Interviewer: The target is the thiamine biosynthesis protein ThiS from Bacillota: MELMVNGKKEVLLKEMSILAFLEWKGLNPKSVVIEYNENIAKSEEWESIQLKENDQLEVLRLVGGG

The starting minibinder is: SRNERAAARRALRRAFLKQNRKENAGINRRLADPKTTLAQRRALVAELKENLISLAKRMPAVTKSFPGLIPLLLDLLEKGADTGGPVIFEFVD

Co-folded model of the target and the binder:
Amino acid sequence: MELMVNGKKEVLLKEMSILAFLEWKGLNPKSVVIEYNENIAKSEEWESIQLKENDQLEVLRLVGGG
Amino acid sequence: SRNERAAARRALRRAFLKQNRKENAGINRRLADPKTTLAQRRALVAELKENLISLAKRMPAVTKSFPGLIPLLLDLLEKGADTGGPVIFEFVD
């Protein structure tokens, strides 16, 4: 399936929740902000929101380091 | 619209990169310093929050296209005040 992530097409091998997507990308859920189809998705909603064909995600992470 | 959102996203990505290299660079270097006290860390994070607010005021298209985003980023900064290391926002590739 295909969706838009930060304005670029992303191909997923299977259907998955937003939370599963973050895990698949290796992102820390506690340091990420998600906008799902033009709405802020709260972290408690991420496991229940299933990504669909042509969905739109904006993913912003807080990165430490240096 | 989708075009406006895409333009706003690109502008915000560029603004984050510039801010990280410029006005936030010294702040984040101090946040990485193990000698920085908790009180100093709180003050440094407050500077990062003010810089983000100033950036958002200069970019009304971002606030329009992504309502609620800036408040969440400010909340993440405040939560980051209790952790070590620099604080940098980036869009995931």

Designer: The structures and binding effects are computed, not measured, and may be mistaken.

Interviewer: Is predicted binding impaired by R5E with V87L?

Designer: Not at all; it's greatly enhanced. The starting design has no reliable placement on the target, but this mutant does. Leu87, in a binder loop, rests against target Leu62 and Gly64, while Glu5 in helix 1 makes no lasting contact. The longer hydrophobic side chain at 87 may be what helps, though this pair alone can't establish that. Both edits carry forward.

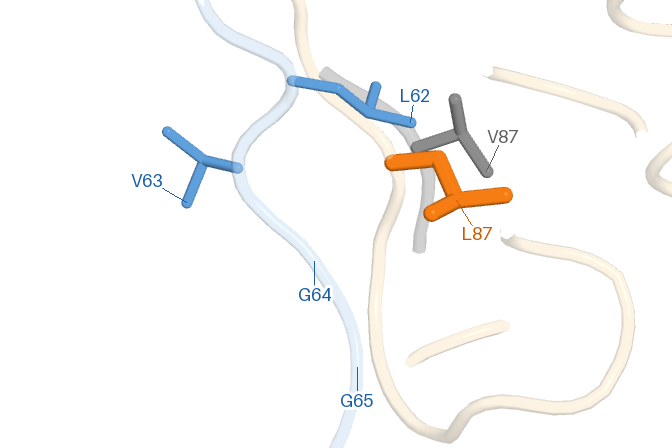
V87L beside target Leu62, Val63, Gly64 and Gly65, with the old side chain gray, the new one orange and target residues blue. The close-ups each come from a single predicted structure, whose polar contacts are dashed; only those that persist from model to model count as bonds in the text.

Interviewer: Say we put R10Q into the binder. Gain, loss, or no real change?

Designer: A predicted gain, so it stays. In helix 1, Arg10 lies against target Asn6 and Gly7 and forms a salt bridge with Glu58. Glutamine gives up only the Glu58 interaction. Meanwhile, binder Arg2 gains hydrogen bonds to target Asn37, Asn54 and Gln56, which may outweigh the lost charge pair.

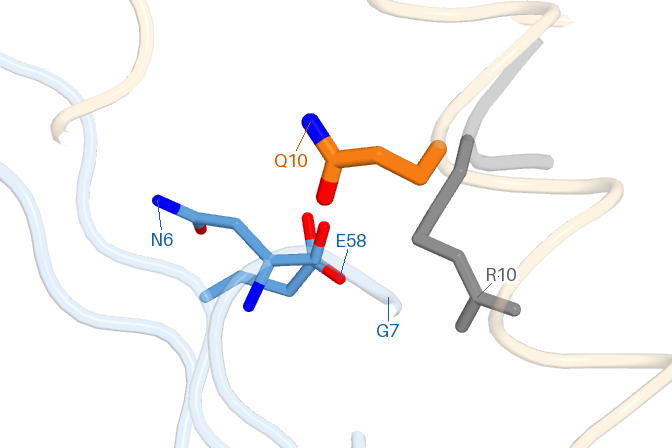
R10Q with target Asn6, Gly7 and Glu58.

Interviewer: Is the mutant with Q10M, L87M and I88L predicted to bind more strongly?

Designer: No, it appears to bind more weakly. Met10 trades target Gly7 for Glu58, Met87 trades target Gly64 for Gly65, and strand residue 88 keeps its backbone bond to target Val63. Binder Asn3 and Arg9 also lose contacts, but no single edit can be blamed.

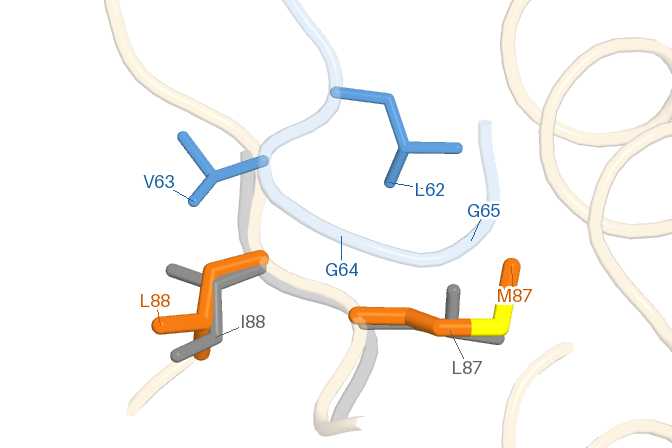
L87M and I88L with target Leu62 through Gly65.

Interviewer: Do R41Q, F89E and F91N give better affinity than the best design so far?

Designer: No, far poorer predicted affinity, with no dependable binding mode. Arg41 in helix 2 only grazes the target, whereas strand residues Phe89 and Phe91 together cover target Leu60, Leu62 and Asn6. Polar replacements probably suit those leucines badly.

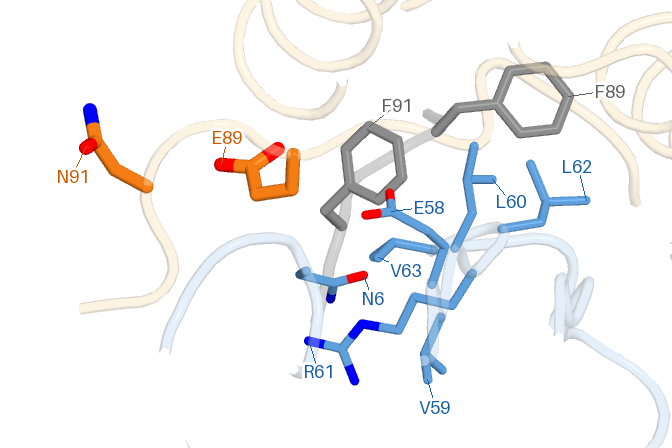
F89E and F91N laid onto the earlier design's pose, with target Asn6 and Glu58 through Val63.

Interviewer: Do F66R, F89L and V92I strengthen binding?

Designer: No, modelled binding gets weaker. Loop residue Arg66 adds a salt bridge to target Glu35, and Ile92 keeps valine's contacts. But Leu89 reaches only target Leu62, where phenylalanine also reaches Leu60, and binder Arg2 loses its hydrogen bonds. The new charge pair apparently can't compensate.

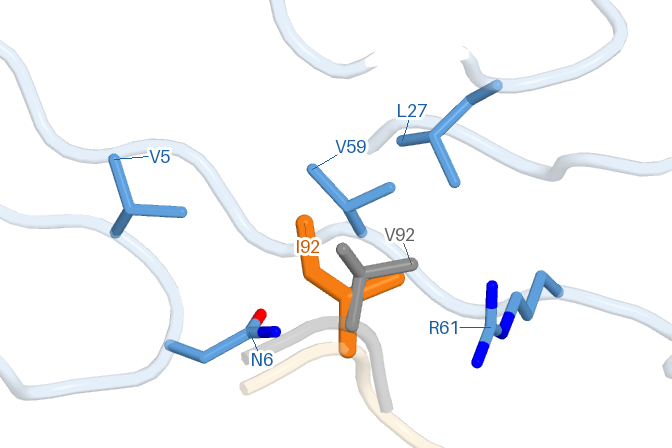
V92I with target Val5, Asn6, Leu27, Val59 and Arg61.

Interviewer: Is binding impaired by R2H with L72I?

Designer: Yes, it's predicted to be impaired. Ile72 in helix 4 sits against target Val33 and Ile40, as leucine does. His2 in helix 1, however, loses arginine's hydrogen bonds to target Asn37, Asn54 and Gln56, perhaps because it lacks the reach.

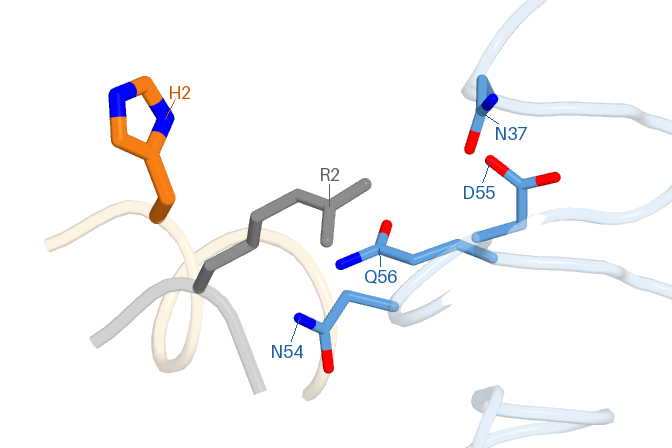
R2H with target Asn37, Asn54, Asp55 and Gln56.

Interviewer: Suppose we introduce A46S and V92E. Gain, loss, or no real change?

Designer: A large predicted loss. Position 46 in helix 2 stays out of contact. Glu92, just past the binder's strand, keeps its backbone bonds and gains a salt bridge to target Arg61. Yet it puts a charge against hydrophobic target Leu27 and Val59, where shedding water is probably costly. Binder Arg2 also loses its hydrogen bonds.

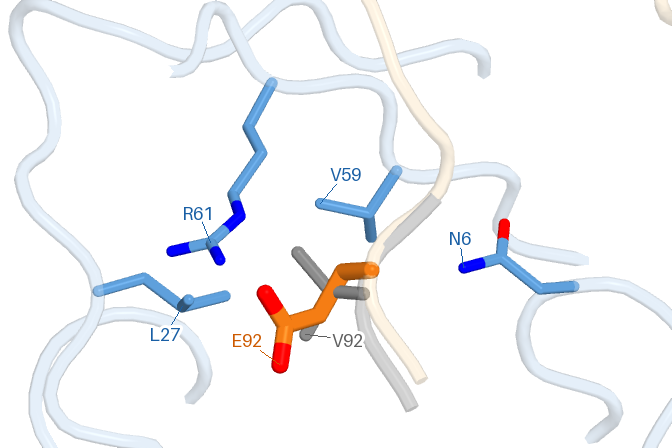
V92E with target Asn6, Leu27, Val59 and Arg61.

Interviewer: Is the mutant with K79G, P86I and I88Y predicted to bind more strongly?

Designer: Yes, it appears to, and all three edits carry forward. Tyr88 keeps the backbone hydrogen bond to target Val63 and now also packs against that residue, plausibly reinforcing the strand pairing. Position 79 in helix 4 has no stable contact and loop position 86 only brushes the target, before and after. The edits' separate shares are unresolved.

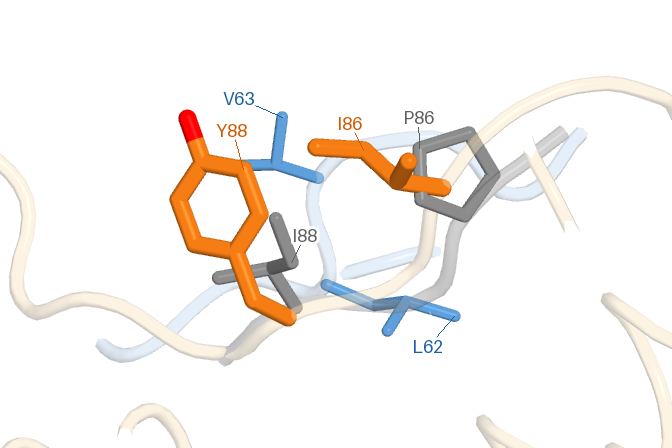
I88Y and P86I with target Leu62 and Val63.

Interviewer: Do L17R and F66Q give better affinity than the best design so far?

Designer: No, much poorer computed affinity. Leu17 in helix 1 leans on target Leu60, and arginine abandons that contact. Gln66 adds hydrogen bonds to target Glu35 and the Glu38 backbone, while binder Arg2 loses bonds. New polar contacts seem a poor exchange for hydrophobic cover.

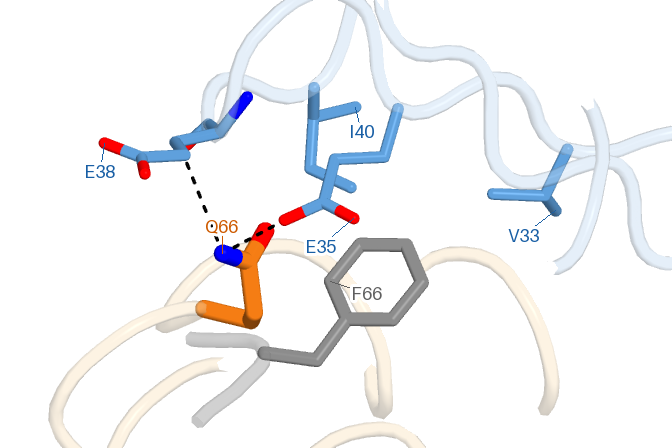
F66Q with target Val33, Glu35, Glu38 and Ile40.

Interviewer: Do N3Q and G84F strengthen binding?

Designer: No, it's expected to weaken. Loop residue Phe84 gains a backbone bond to target Gly65, where glycine merely skims Gly64. But in helix 1, Gln3 loses asparagine's contact with target Met4, and Arg2 lets go of target Asn37. That loosening may be the larger effect.

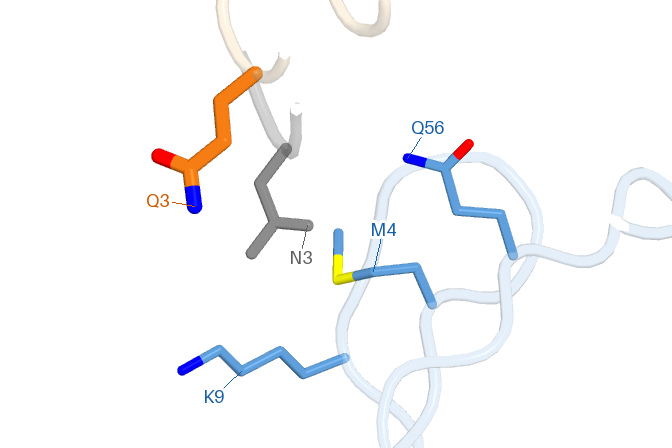
N3Q with target Met4, Lys9 and Gln56.

Interviewer: Is binding impaired by L76V with I86P?

Designer: Yes, severely, according to the prediction. Leu76 in helix 4 spans target Ser31 and Leu62, while the shorter valine reaches only Leu62. Binder Leu73 also comes off target Leu60. Position 86 remains peripheral, so I suspect the valine, whose branching is also less suited to a helix.

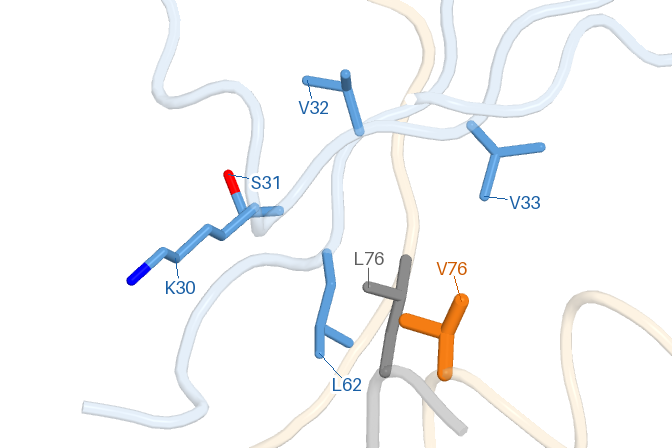
L76V with target Lys30 through Val33 and Leu62.

Interviewer: Say we build in Y88L and E90W. Gain, loss, or no real change?

Designer: A large predicted loss, and the binder no longer settles convincingly on the target. Strand residue Glu90 holds target Arg61 through both a backbone bond and a salt bridge, while Tyr88 lies against target Val63. Tryptophan can't supply that charge, and removing the tyrosine ring may add to the damage.

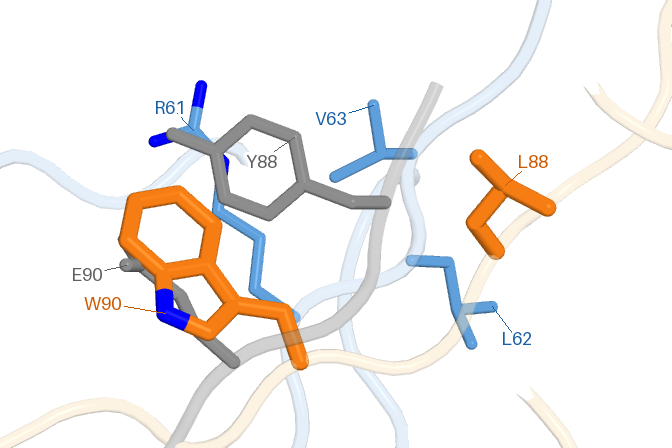
E90W and Y88L with target Arg61, Leu62 and Val63.

Interviewer: Is the mutant with Q10R, Q40E and T83G predicted to bind more strongly?

Designer: No, it appears weaker. Arg10 regains its salt bridge to target Glu58, but binder Arg2 loses hydrogen bonds. In the loop, Gly83 lacks threonine's hydrogen bond to the target's Gly64 backbone and its close fit against Gly65. Either loss could matter, whereas position 40 in helix 2 has no lasting contact either way.

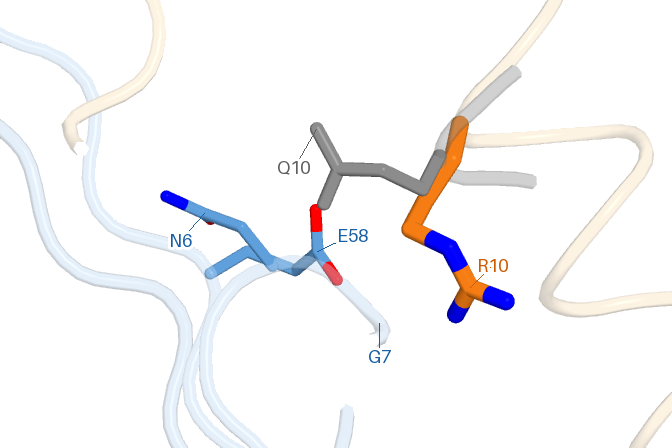
Q10R with target Asn6, Gly7 and Glu58.

Interviewer: Do A7N, R14Y and F91Y give better affinity than the best design so far?

Designer: No, far poorer modelled affinity. The helix 1 edits remove glancing contacts with target Gly7 and Asn6, and binder Arg2 loses bonds. Tyr91 retains target Asn6 and Leu60 and adds Glu58. Its hydroxyl may be awkward to bury, but the contacts don't explain so large a drop.

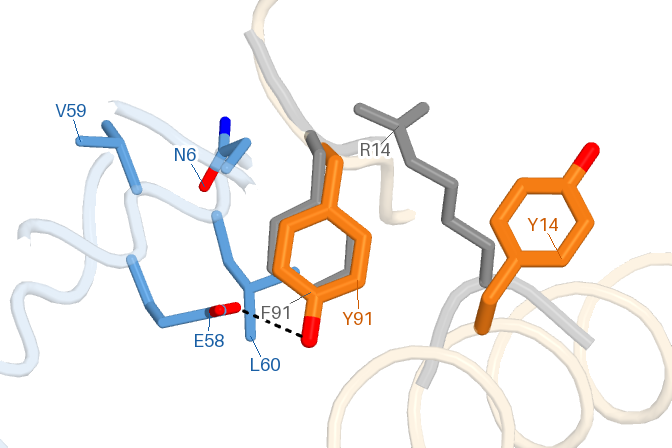
F91Y and R14Y with target Asn6, Glu58, Val59 and Leu60.

Interviewer: Does E5R strengthen binding?

Designer: No, predicted binding stays about the same, and Glu5 remains. Neither side chain engages the target steadily here. Since this undoes R5E at no apparent cost, V87L probably accounts for the first mutant's gain.

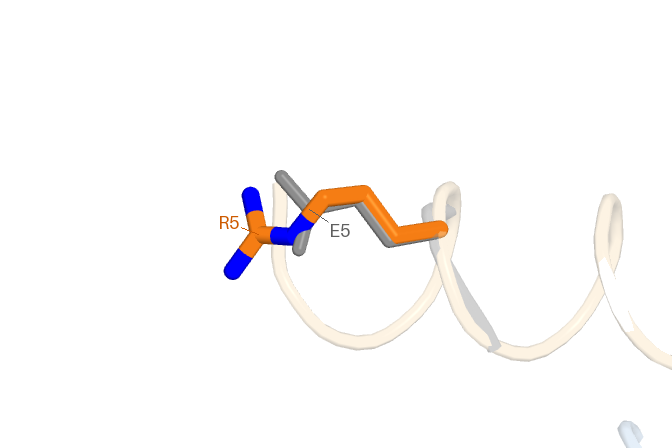
E5R, with no target residue near enough to draw.

Interviewer: Is binding impaired by L76A, F89W and E90L?

Designer: Yes, it's predicted to be greatly impaired, with no trustworthy bound arrangement. Ala76 probably can't reach target Ser31 and Leu62 as leucine does, Trp89 may be too bulky for phenylalanine's place on target Leu60 and Leu62, and Leu90 can't form the salt bridge to target Arg61.

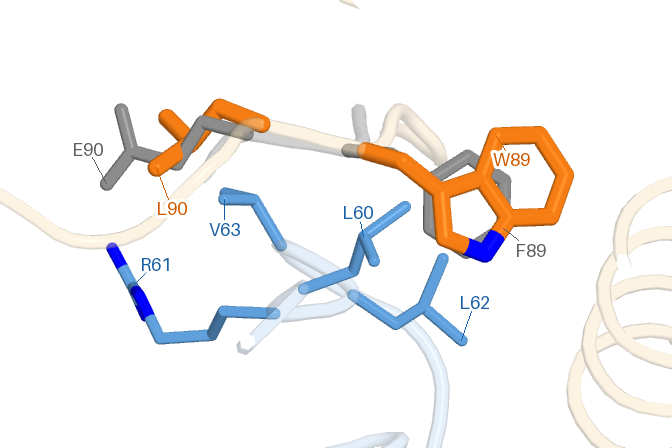
E90L and F89W with target Leu60 through Val63.

Interviewer: Suppose we make Q10R, R13L and V92I. Gain, loss, or no real change?

Designer: A predicted gain, and all three are kept. In helix 1, Arg13 forms salt bridges with target Glu35 and Glu58, whereas Leu13 settles against target Leu60. Binder Arg9 takes over Glu35 and Arg10 takes Glu58, so both acids keep partners while hydrophobic contact is added. Ile92 matches valine's contacts.

Interviewer: How does that square with R10Q?

Designer: Context may matter. With Arg13 present, Arg10 could be competing for target Glu58, while beside Leu13 it fills a vacancy. That is an inference, since these edits arrive together.

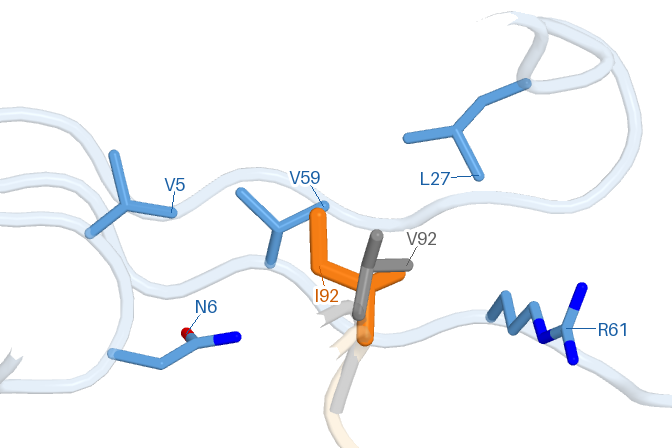
V92I beside target Val5, Asn6, Leu27, Val59 and Arg61.

Interviewer: Is the mutant with A6G, F66W and F89S predicted to bind more strongly?

Designer: No, it appears far weaker. Trp66 adds target Glu58 to its Glu35 contact, but small, polar Ser89 scarcely reaches target Leu62, which phenylalanine covers. Gly6 loses a faint contact with target Gln56 and may destabilize helix 1, whose Leu17 leaves target Leu60. Lost hydrophobic packing is a likely cause.

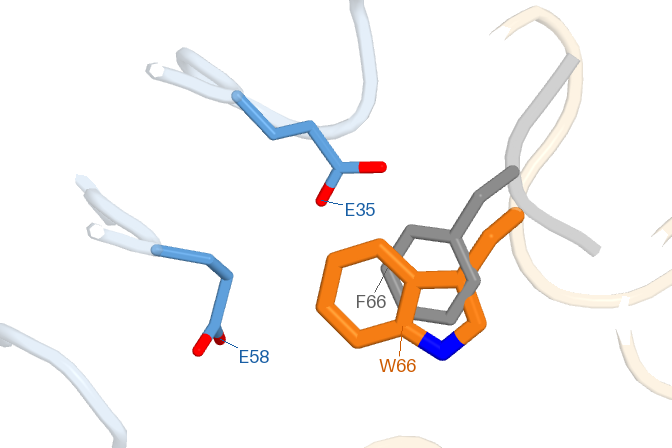
F66W with target Glu35 and Glu58.

Interviewer: Does I86P give better affinity than the best design so far?

Designer: No, about equal predicted affinity, so Ile86 stays. Both residues only skim target Val63 and Gly64. That points to L76V as the problem in the earlier pair. Still, binder Leu76 loses contact with target Val33 and Leu62 here without penalty, so contacts alone don't explain its importance.

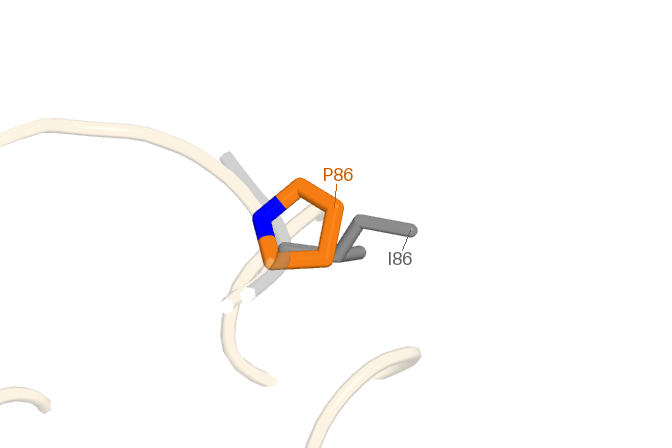
I86P, with no target residue close enough to show.

Interviewer: Which design comes out best overall?

Designer: The one made by Q10R, R13L and V92I, which is predicted to bind far better than the start, with a confidently modelled interface. It carries R5E, R13L, K79G, P86I, V87L, I88Y and V92I, with position 10 back to arginine.

Its sequence is: SRNEEAAARRALLRAFLKQNRKENAGINRRLADPKTTLAQRRALVAELKENLISLAKRMPAVTKSFPGLIPLLLDLLEGGADTGGILYFEFID

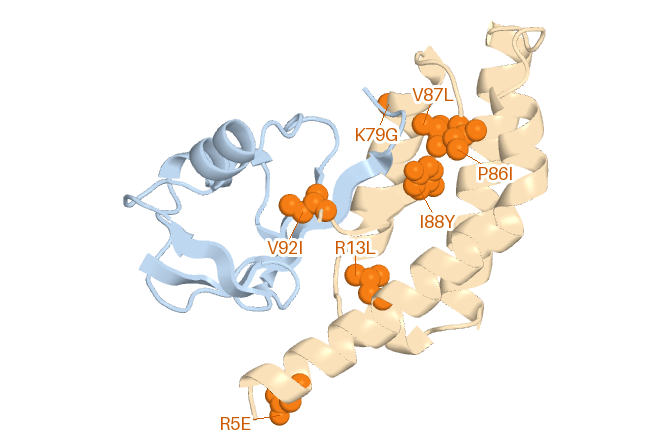
The final complex, with the target pale blue, the binder pale orange and side chains that differ from the start as orange spheres.

Interviewer: What does this target want from a binder?

Designer: The predictions favor a binder strand and its flanking loops running along target Val59 to Val63, with backbone bonds from positions 88, 90 and 92. Large hydrophobic residues, Leu87, Phe89 and Phe91, cover target Leu62 and Leu60. Between and beyond them, Tyr88 meets target Val63, acidic Glu90 pairs with target Arg61, and valine or isoleucine at 92 fits against target Leu27 and Val59.

Around that strand, they favor binder leucines at 13 and 17 over target Leu60, and at 72 and 76 over target Val33 and its neighbors. At the polar edge, binder Arg2 supplies hydrogen bonds, Arg9 and Arg10 pair with target Glu35 and Glu58, and Thr83 bonds to the target's Gly64 backbone. Binder positions 5 and 86 tolerate the alternatives tried.

Though the evidence comes mostly from combined edits, the predictions argue against charged or polar residues at binder positions 17, 89, 91 and 92, a smaller side chain at 76, and losing the acid at 90. They also discourage adding a salt bridge or hydrogen bond at the expense of hydrophobic packing.